Scientist: The target is a thioredoxin domain-containing protein from Candidatus Ruthturnera calyptogenae.

Target sequence: MFPNVEGRDFYSNESVLLSDLFSDKVSLVNVWASWCVTCRQEHQMMMNIANNKDLLLIGINYKDTKVDGKRYLEMLGNPFDVILFDPNGKIGLDLGVYATPETFLVNQQGVILHKHIGAIDSKVWEEGFIPHIKKKVI

Starting nanobody: QVQLQESGGGLVQAGGSLRLSCAASGSTSNINREGWYRQAPGKEREFVAAIISNGVTLYADSVKGRFTISRDNAKNTVYLQMNSLKPEDTAVYYCAVHRRGGPANAYWGQGTQVTVSS

Predicted structure:
Amino acid sequence: MFPNVEGRDFYSNESVLLSDLFSDKVSLVNVWASWCVTCRQEHQMMMNIANNKDLLLIGINYKDTKVDGKRYLEMLGNPFDVILFDPNGKIGLDLGVYATPETFLVNQQGVILHKHIGAIDSKVWEEGFIPHIKKKVI
Amino acid sequence: QVQLQESGGGLVQAGGSLRLSCAASGSTSNINREGWYRQAPGKEREFVAAIISNGVTLYADSVKGRFTISRDNAKNTVYLQMNSLKPEDTAVYYCAVHRRGGPANAYWGQGTQVTVSS
């Protein structure tokens, strides 16, 4: 089960319970930071995945600042439907994440269907993530 | 290029209701987050409500239970239904949107005045 994590919405700074976001779609939770070279390497893949309207893309901005995180997204584009701000790494700690990027596929009930440490490329996506999405995507 | 036009503001007695509208035009594909912010004189702009692409809503604690955000995708319009209004709700209300898969910057409307008299 995905942990019941409370964080701050990146744009509004309002408290958000992460489980409240898992309501009607399979979710991809991506832990990233503006200082993360490997996150930059996977960014175009995240932008391509964002075209799938049957997935909710949740970003966790890990040990970053809002200024740097916003600049990163301005330069590369924003693939996420919602971003939680994690400046002190508290959300990352609750998820058991100590490095970026790390990506979780989570169903509507909060069950972790797949986890990947490191960059997602086409092979990782097709072989690791797609099998768990295929029958659910309606 | 997204253009936002707010409407529905005005003067209302405490306890009354108003419904704000924000119509989006231009490049509206992939709008994935729409929200309302407000700014009272001498204060910083503060978050009021947002609706995300999957329909999940977020509210500031000060408006929970009184305000409801909703969206009509056919009209590219987001609404803020404001009930049980209080004098402290007096502010200029701004609509803001974000687009998925494009530039990260929010697009902002010009604002609409809401005044709640006691």

Colleague: Every structure and binding effect here is computed, and none is measured.

Scientist: Numbering sequentially, the first trial pairs N32R with R33H in the binder's CDR1. N32 hydrogen-bonds to the backbone of target F80, while R33 forms a salt bridge with target D9 and rests against Y11. Worth it?

Colleague: Probably not; binding is predicted to fall sharply. No reliable bound arrangement emerges. Losing the salt bridge could contribute, but the two edits can't be separated here.

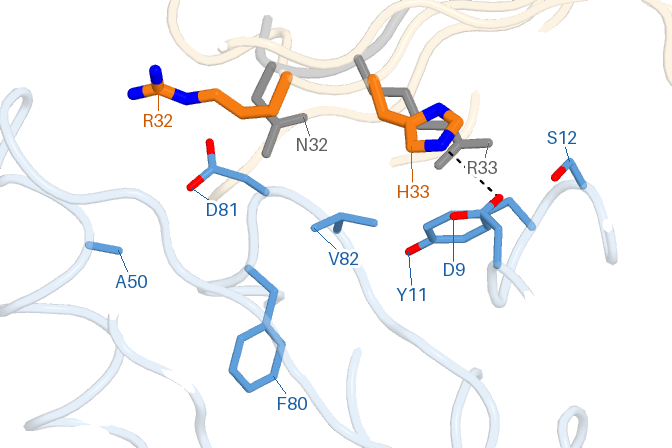
N32R and R33H near target D9, Y11 and F80, with old side chains gray, new ones orange and target residues blue. In every panel, a dashed line is a polar contact in that particular model; the discussion ignores those that don't recur across predictions.

Scientist: Characterise R100L in CDR3. The arginine hydrogen-bonds to target A50's backbone, lies against A50, P79 and D81, and forms a salt bridge with D81.

Colleague: Impaired binding is predicted. Leucine still meets A50 and P79, but it can supply neither the hydrogen bond nor the charge, which likely explains the drop.

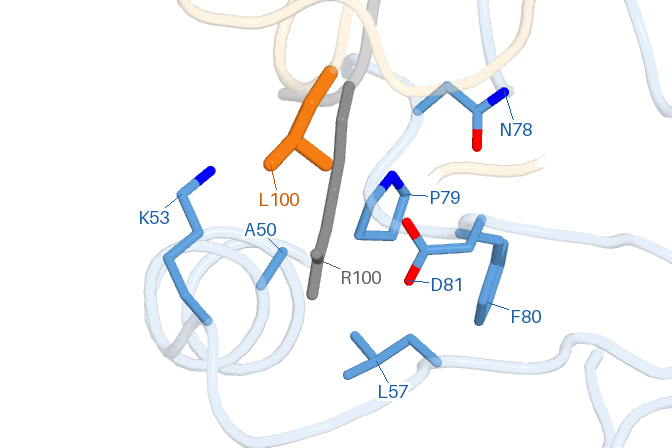
R100L beside target A50, P79 and D81.

Scientist: Any penalty from R33N alone, replacing the arginine that meets target D9 and Y11?

Colleague: Yes, a predicted penalty. Asparagine only grazes target D81. It seems too short to reach Y11 and has no charge to pair with D9.

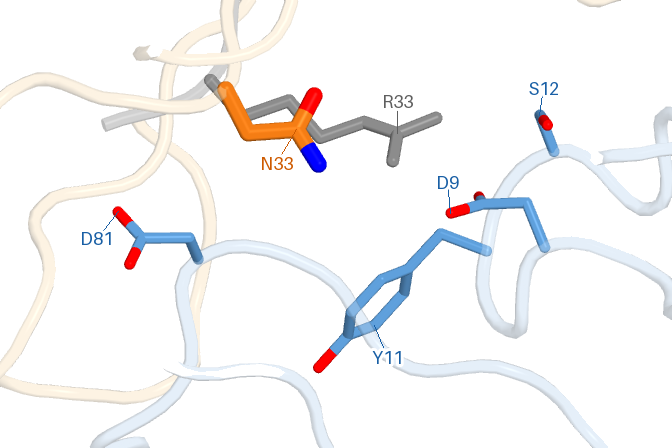
R33N with target D9, Y11 and D81.

Scientist: What about R100D, swapping the partner of target D81 for an acid? Worth making?

Colleague: Probably not; a large loss of binding is predicted, and the complex can't be modelled with confidence. Aspartate would plausibly repel D81, and it cannot donate a hydrogen bond to A50's backbone.

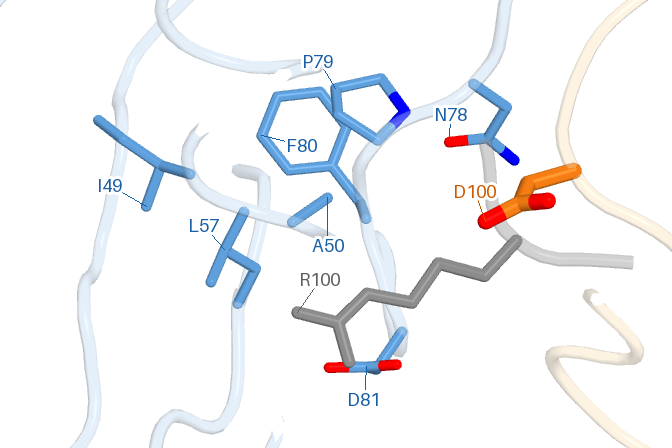
R100D near target A50, P79 and D81.

Scientist: How would you characterise R100M with N105I? Both are in CDR3, where R100 engages target A50, P79 and D81, and N105 leans on target E74.

Colleague: Modelled binding is impaired. Methionine keeps only A50, and isoleucine hardly reaches E74. The missing arginine interactions are the likely cause, though N105I may share the blame.

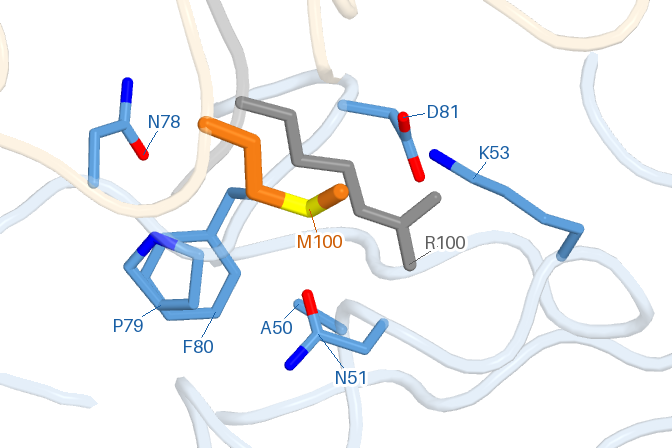
R100M near target A50, P79 and D81.

Scientist: Does R99L carry a penalty? That CDR3 arginine has no lasting contact with the target.

Colleague: None; it's a predicted bonus, and this becomes the current lead. Leucine only brushes target N78, so its own contacts don't explain the gain. Perhaps it helps the loop settle: in this design, R100 also hydrogen-bonds to the backbones of target N52 and L55.

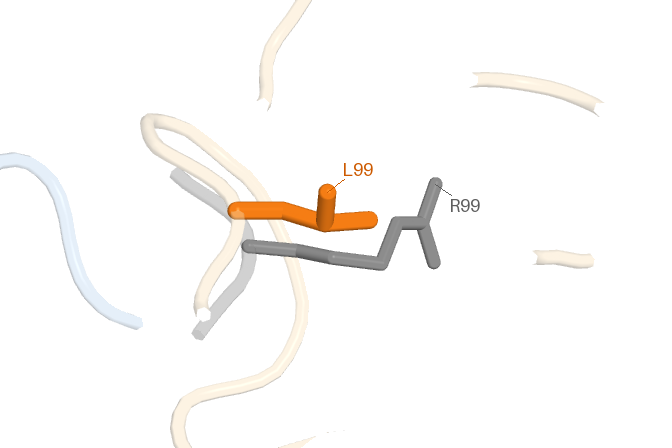
R99L, with no target residue close enough to draw.

Scientist: With R99L carried forward, is N32K worth it? The asparagine bonds to target F80's backbone and sits against D81.

Colleague: Probably not; binding is expected to fall. Lysine keeps those contacts, presses on F80 and adds a hydrogen bond to target N78's backbone. However, binder R100 loses its bonds to N52 and L55 and its packing on D81. The longer side chain may unsettle that arginine.

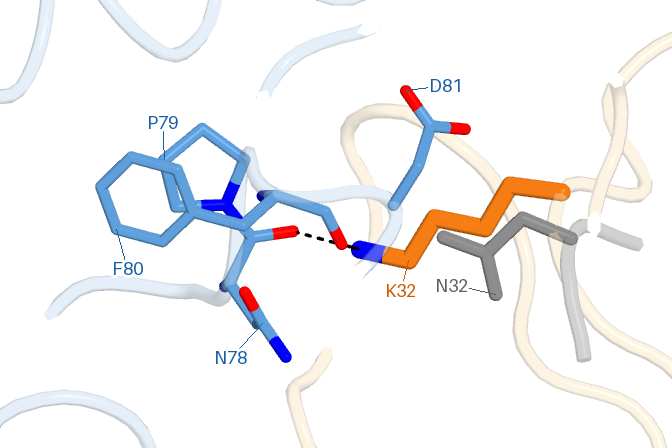
N32K beside target N78, F80 and D81.

Scientist: Characterise A104E. This CDR3 alanine nestles against L73 and E74 in a target helix.

Colleague: The prediction is impaired binding. Glutamate lies on target Y11 instead. Binder R100 loses its L55 bond and D81 packing, and binder G102 loses its backbone bond to N78. In this setting, the larger side chain appears to shift the loop.

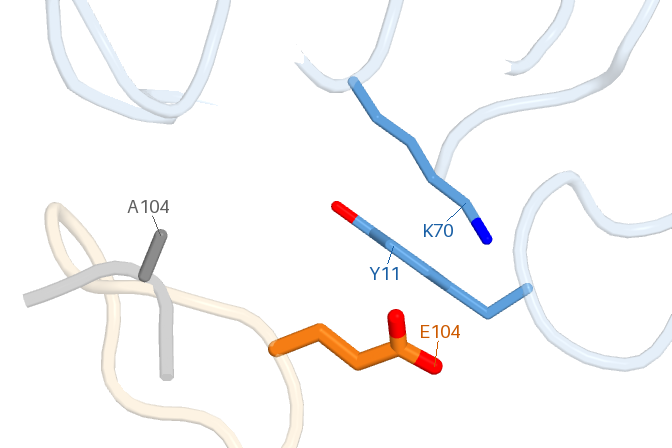
A104E near target Y11 and K70, with the old binder laid onto the new pose.

Scientist: Any penalty from R100D with A104T? R100 holds target A50, N52, L55 and D81, and A104 meets L73 and E74.

Colleague: Yes, a heavy one is predicted, with no trustworthy placement of the binder. R100D alone does much the same to the starting design, so this says little about threonine.

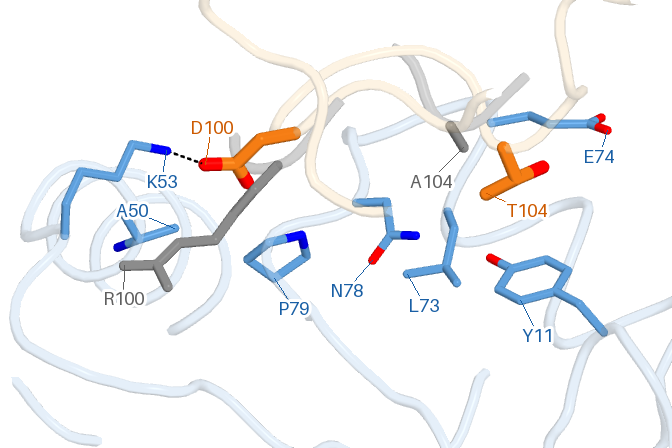
R100D and A104T near target A50, L73 and E74.

Scientist: Is A104P worth trying at that contact with target L73 and E74?

Colleague: Probably not; predicted binding declines. Proline keeps both contacts, but binder R100 stops packing on D81. The ring may constrain the loop's backbone unfavorably.

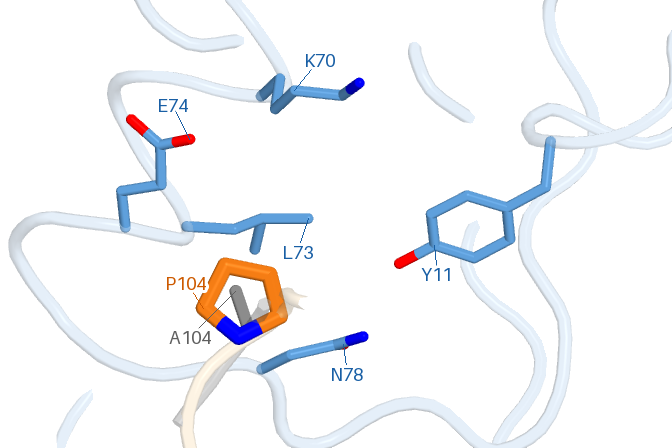
A104P beside target L73 and E74.

Scientist: What's the outcome of G101E? This CDR3 glycine makes a backbone-to-backbone hydrogen bond with target N78.

Colleague: Weaker binding is predicted. Glutamate gives up that bond and touches target M47. Binder I52 picks up D81, and R100 bonds to N78's backbone but loses its A50 packing and its N52 and L55 bonds. The original loop shape probably relies on glycine's flexibility.

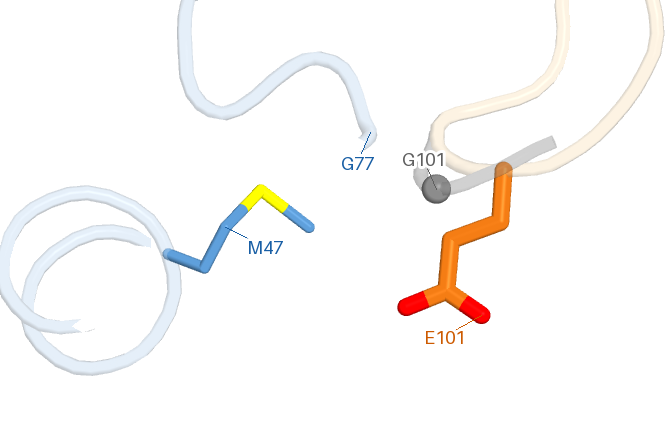
G101E near target M47 and G77, with the old binder laid onto the new pose.

Scientist: Is there a cost to R100N, where arginine pairs with target D81 and bonds to the A50, N52 and L55 backbones?

Colleague: Yes, a large predicted cost. Asparagine merely skims A50, N78 and P79. Although binder I52 gains D81, G102 lets go of N78, and A104 leaves L73 and E74. Polarity without arginine's reach and charge seems unable to anchor CDR3.

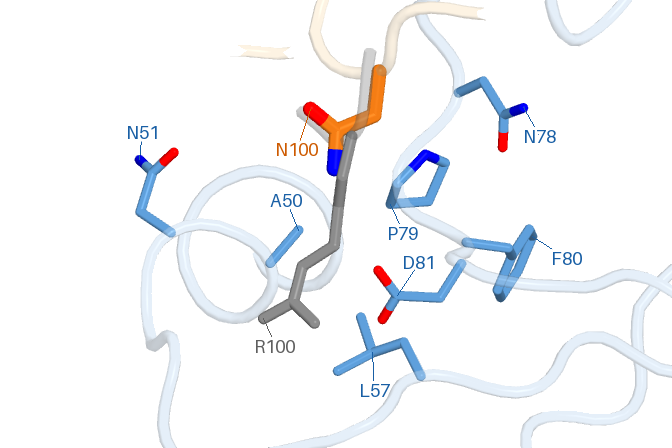
R100N near target A50, N78, P79 and D81.

Scientist: I'm thinking about G102S. This glycine also bonds backbone to backbone with target N78. Worth it?

Colleague: Probably not; a fall in binding is predicted. Serine makes no persistent contact. Binder N105 gains a hydrogen bond to E74, but R100 loses its N52 and L55 bonds and D81 packing. Even a small side chain may distort this turn.

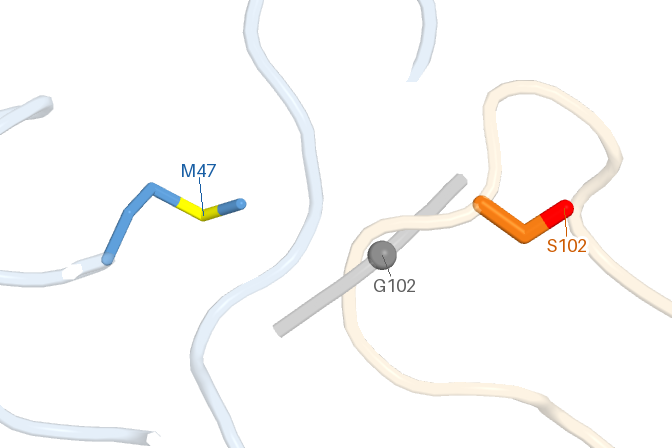
G102S near target M47.

Scientist: Characterise Y59H in CDR2, where the tyrosine just grazes target E14.

Colleague: Computed binding is essentially unchanged, so the current lead stands. Histidine grazes E14 too, which suggests that neither ring contributes much.

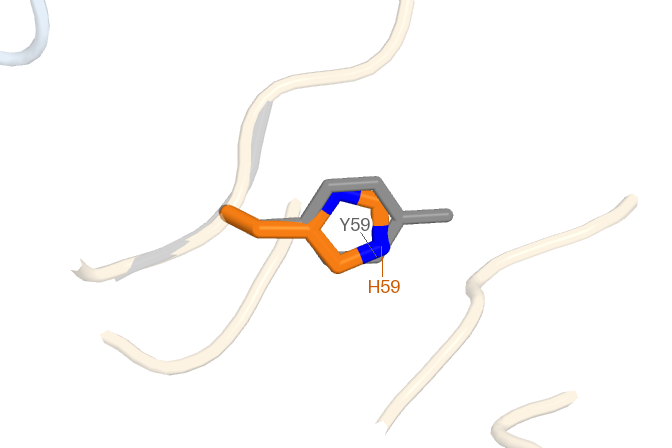
Y59H, with no target residue near enough to show.

Scientist: Any penalty from N54V with H98R? In CDR2, N54 bonds to target L21's backbone and touches L56. In CDR3, H98 rests on target Y11.

Colleague: None; a gain is predicted, and both edits join the current lead. Valine trades the hydrogen bond for nonpolar contact with L21 and L56, while arginine stays on Y11. Binder V56 moves from L21 to D20, L58 gains target V16, and L99's backbone bonds to N78. Valine plausibly suits the leucine patch, but neither edit can be credited alone.

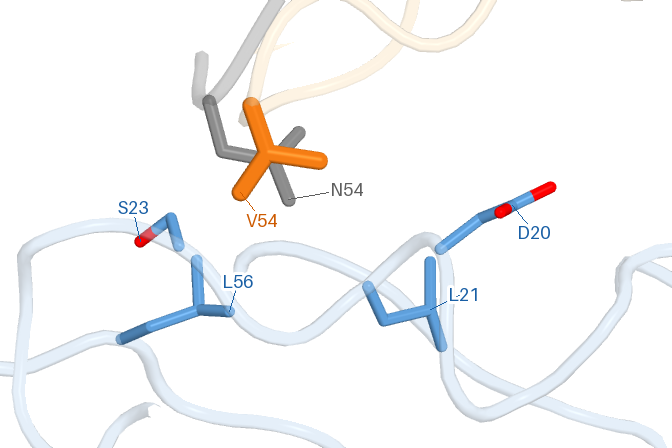
N54V beside target D20, L21 and L56.

Scientist: On that design, is A104E with N105G worth it? A104 sits against target L73 and E74, and N105 now scarcely touches E74.

Colleague: Not for binding; little change is expected, and neither edit is kept. Glutamate retains L73 and E74, packs against Y11 and hydrogen-bonds to Y11 and N78, while glycine makes no stable contact. Possibly offsetting this, binder L99 loses its N78 bond and R100 nears the like-charged target K25. The neighboring glycine or the changed lead might explain why glutamate is tolerated here.

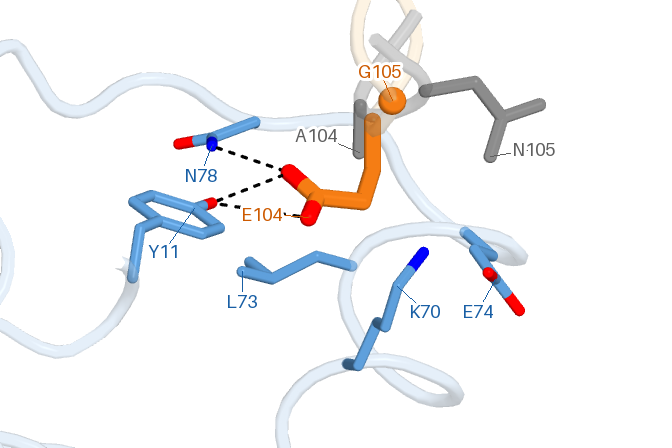
A104E and N105G near target Y11, L73, E74 and N78.

Scientist: And how would you characterise N105Y, at that faint contact with target E74?

Colleague: Predicted binding stays about the same, so the asparagine remains. Tyrosine finds no steady partner, suggesting this position lies at the interface's edge.

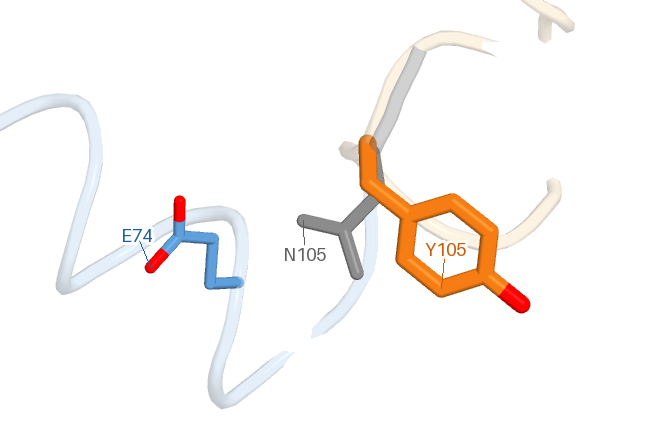
N105Y near target E74.

Scientist: Which design comes out best overall?

Colleague: The one carrying N54V, H98R and R99L. It is predicted to bind far better than the start, with a confidently modelled interface.

Final sequence: QVQLQESGGGLVQAGGSLRLSCAASGSTSNINREGWYRQAPGKEREFVAAIISVGVTLYADSVKGRFTISRDNAKNTVYLQMNSLKPEDTAVYYCAVRLRGGPANAYWGQGTQVTVSS

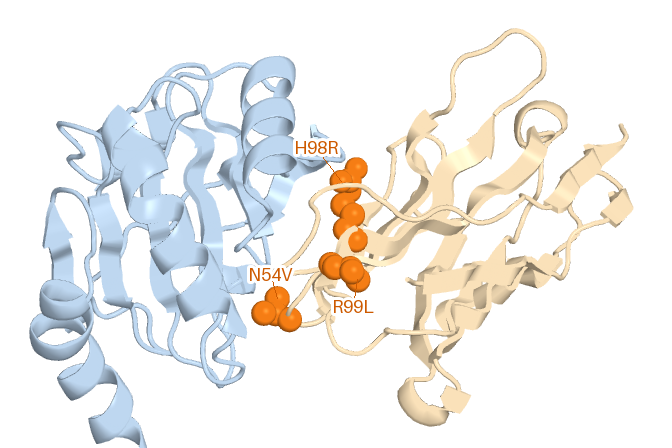
The whole final complex, with the target pale blue, the binder pale orange and side chains that differ from the start as orange spheres.

Scientist: So what does this target want from a binder?

Colleague: The predictions favor arginine at binder position 100, long enough to reach the backbones of target A50, N52 and L55 and charged to pair with D81. They also favor arginine at 33, meeting D9 and Y11. Glycines at 101 and 102 let the loop bond to N78's backbone, asparagine at 32 bonds to F80's, and a compact alanine at 104 suits L73 and E74.

Leucine is preferred to arginine at 99, for reasons its contacts leave unclear. Valine at 54, against the target's leucines, and arginine at 98, against Y11, are supported as a pair. Positions 59 and 105 look tolerant of the changes tried.

The modelled results argue against replacing R33 or R100, especially with aspartate or asparagine at 100. They also discourage side chains on the two glycines, proline at 104 and lysine at 32, since even an added contact tends not to pay when R100 loses part of its hold.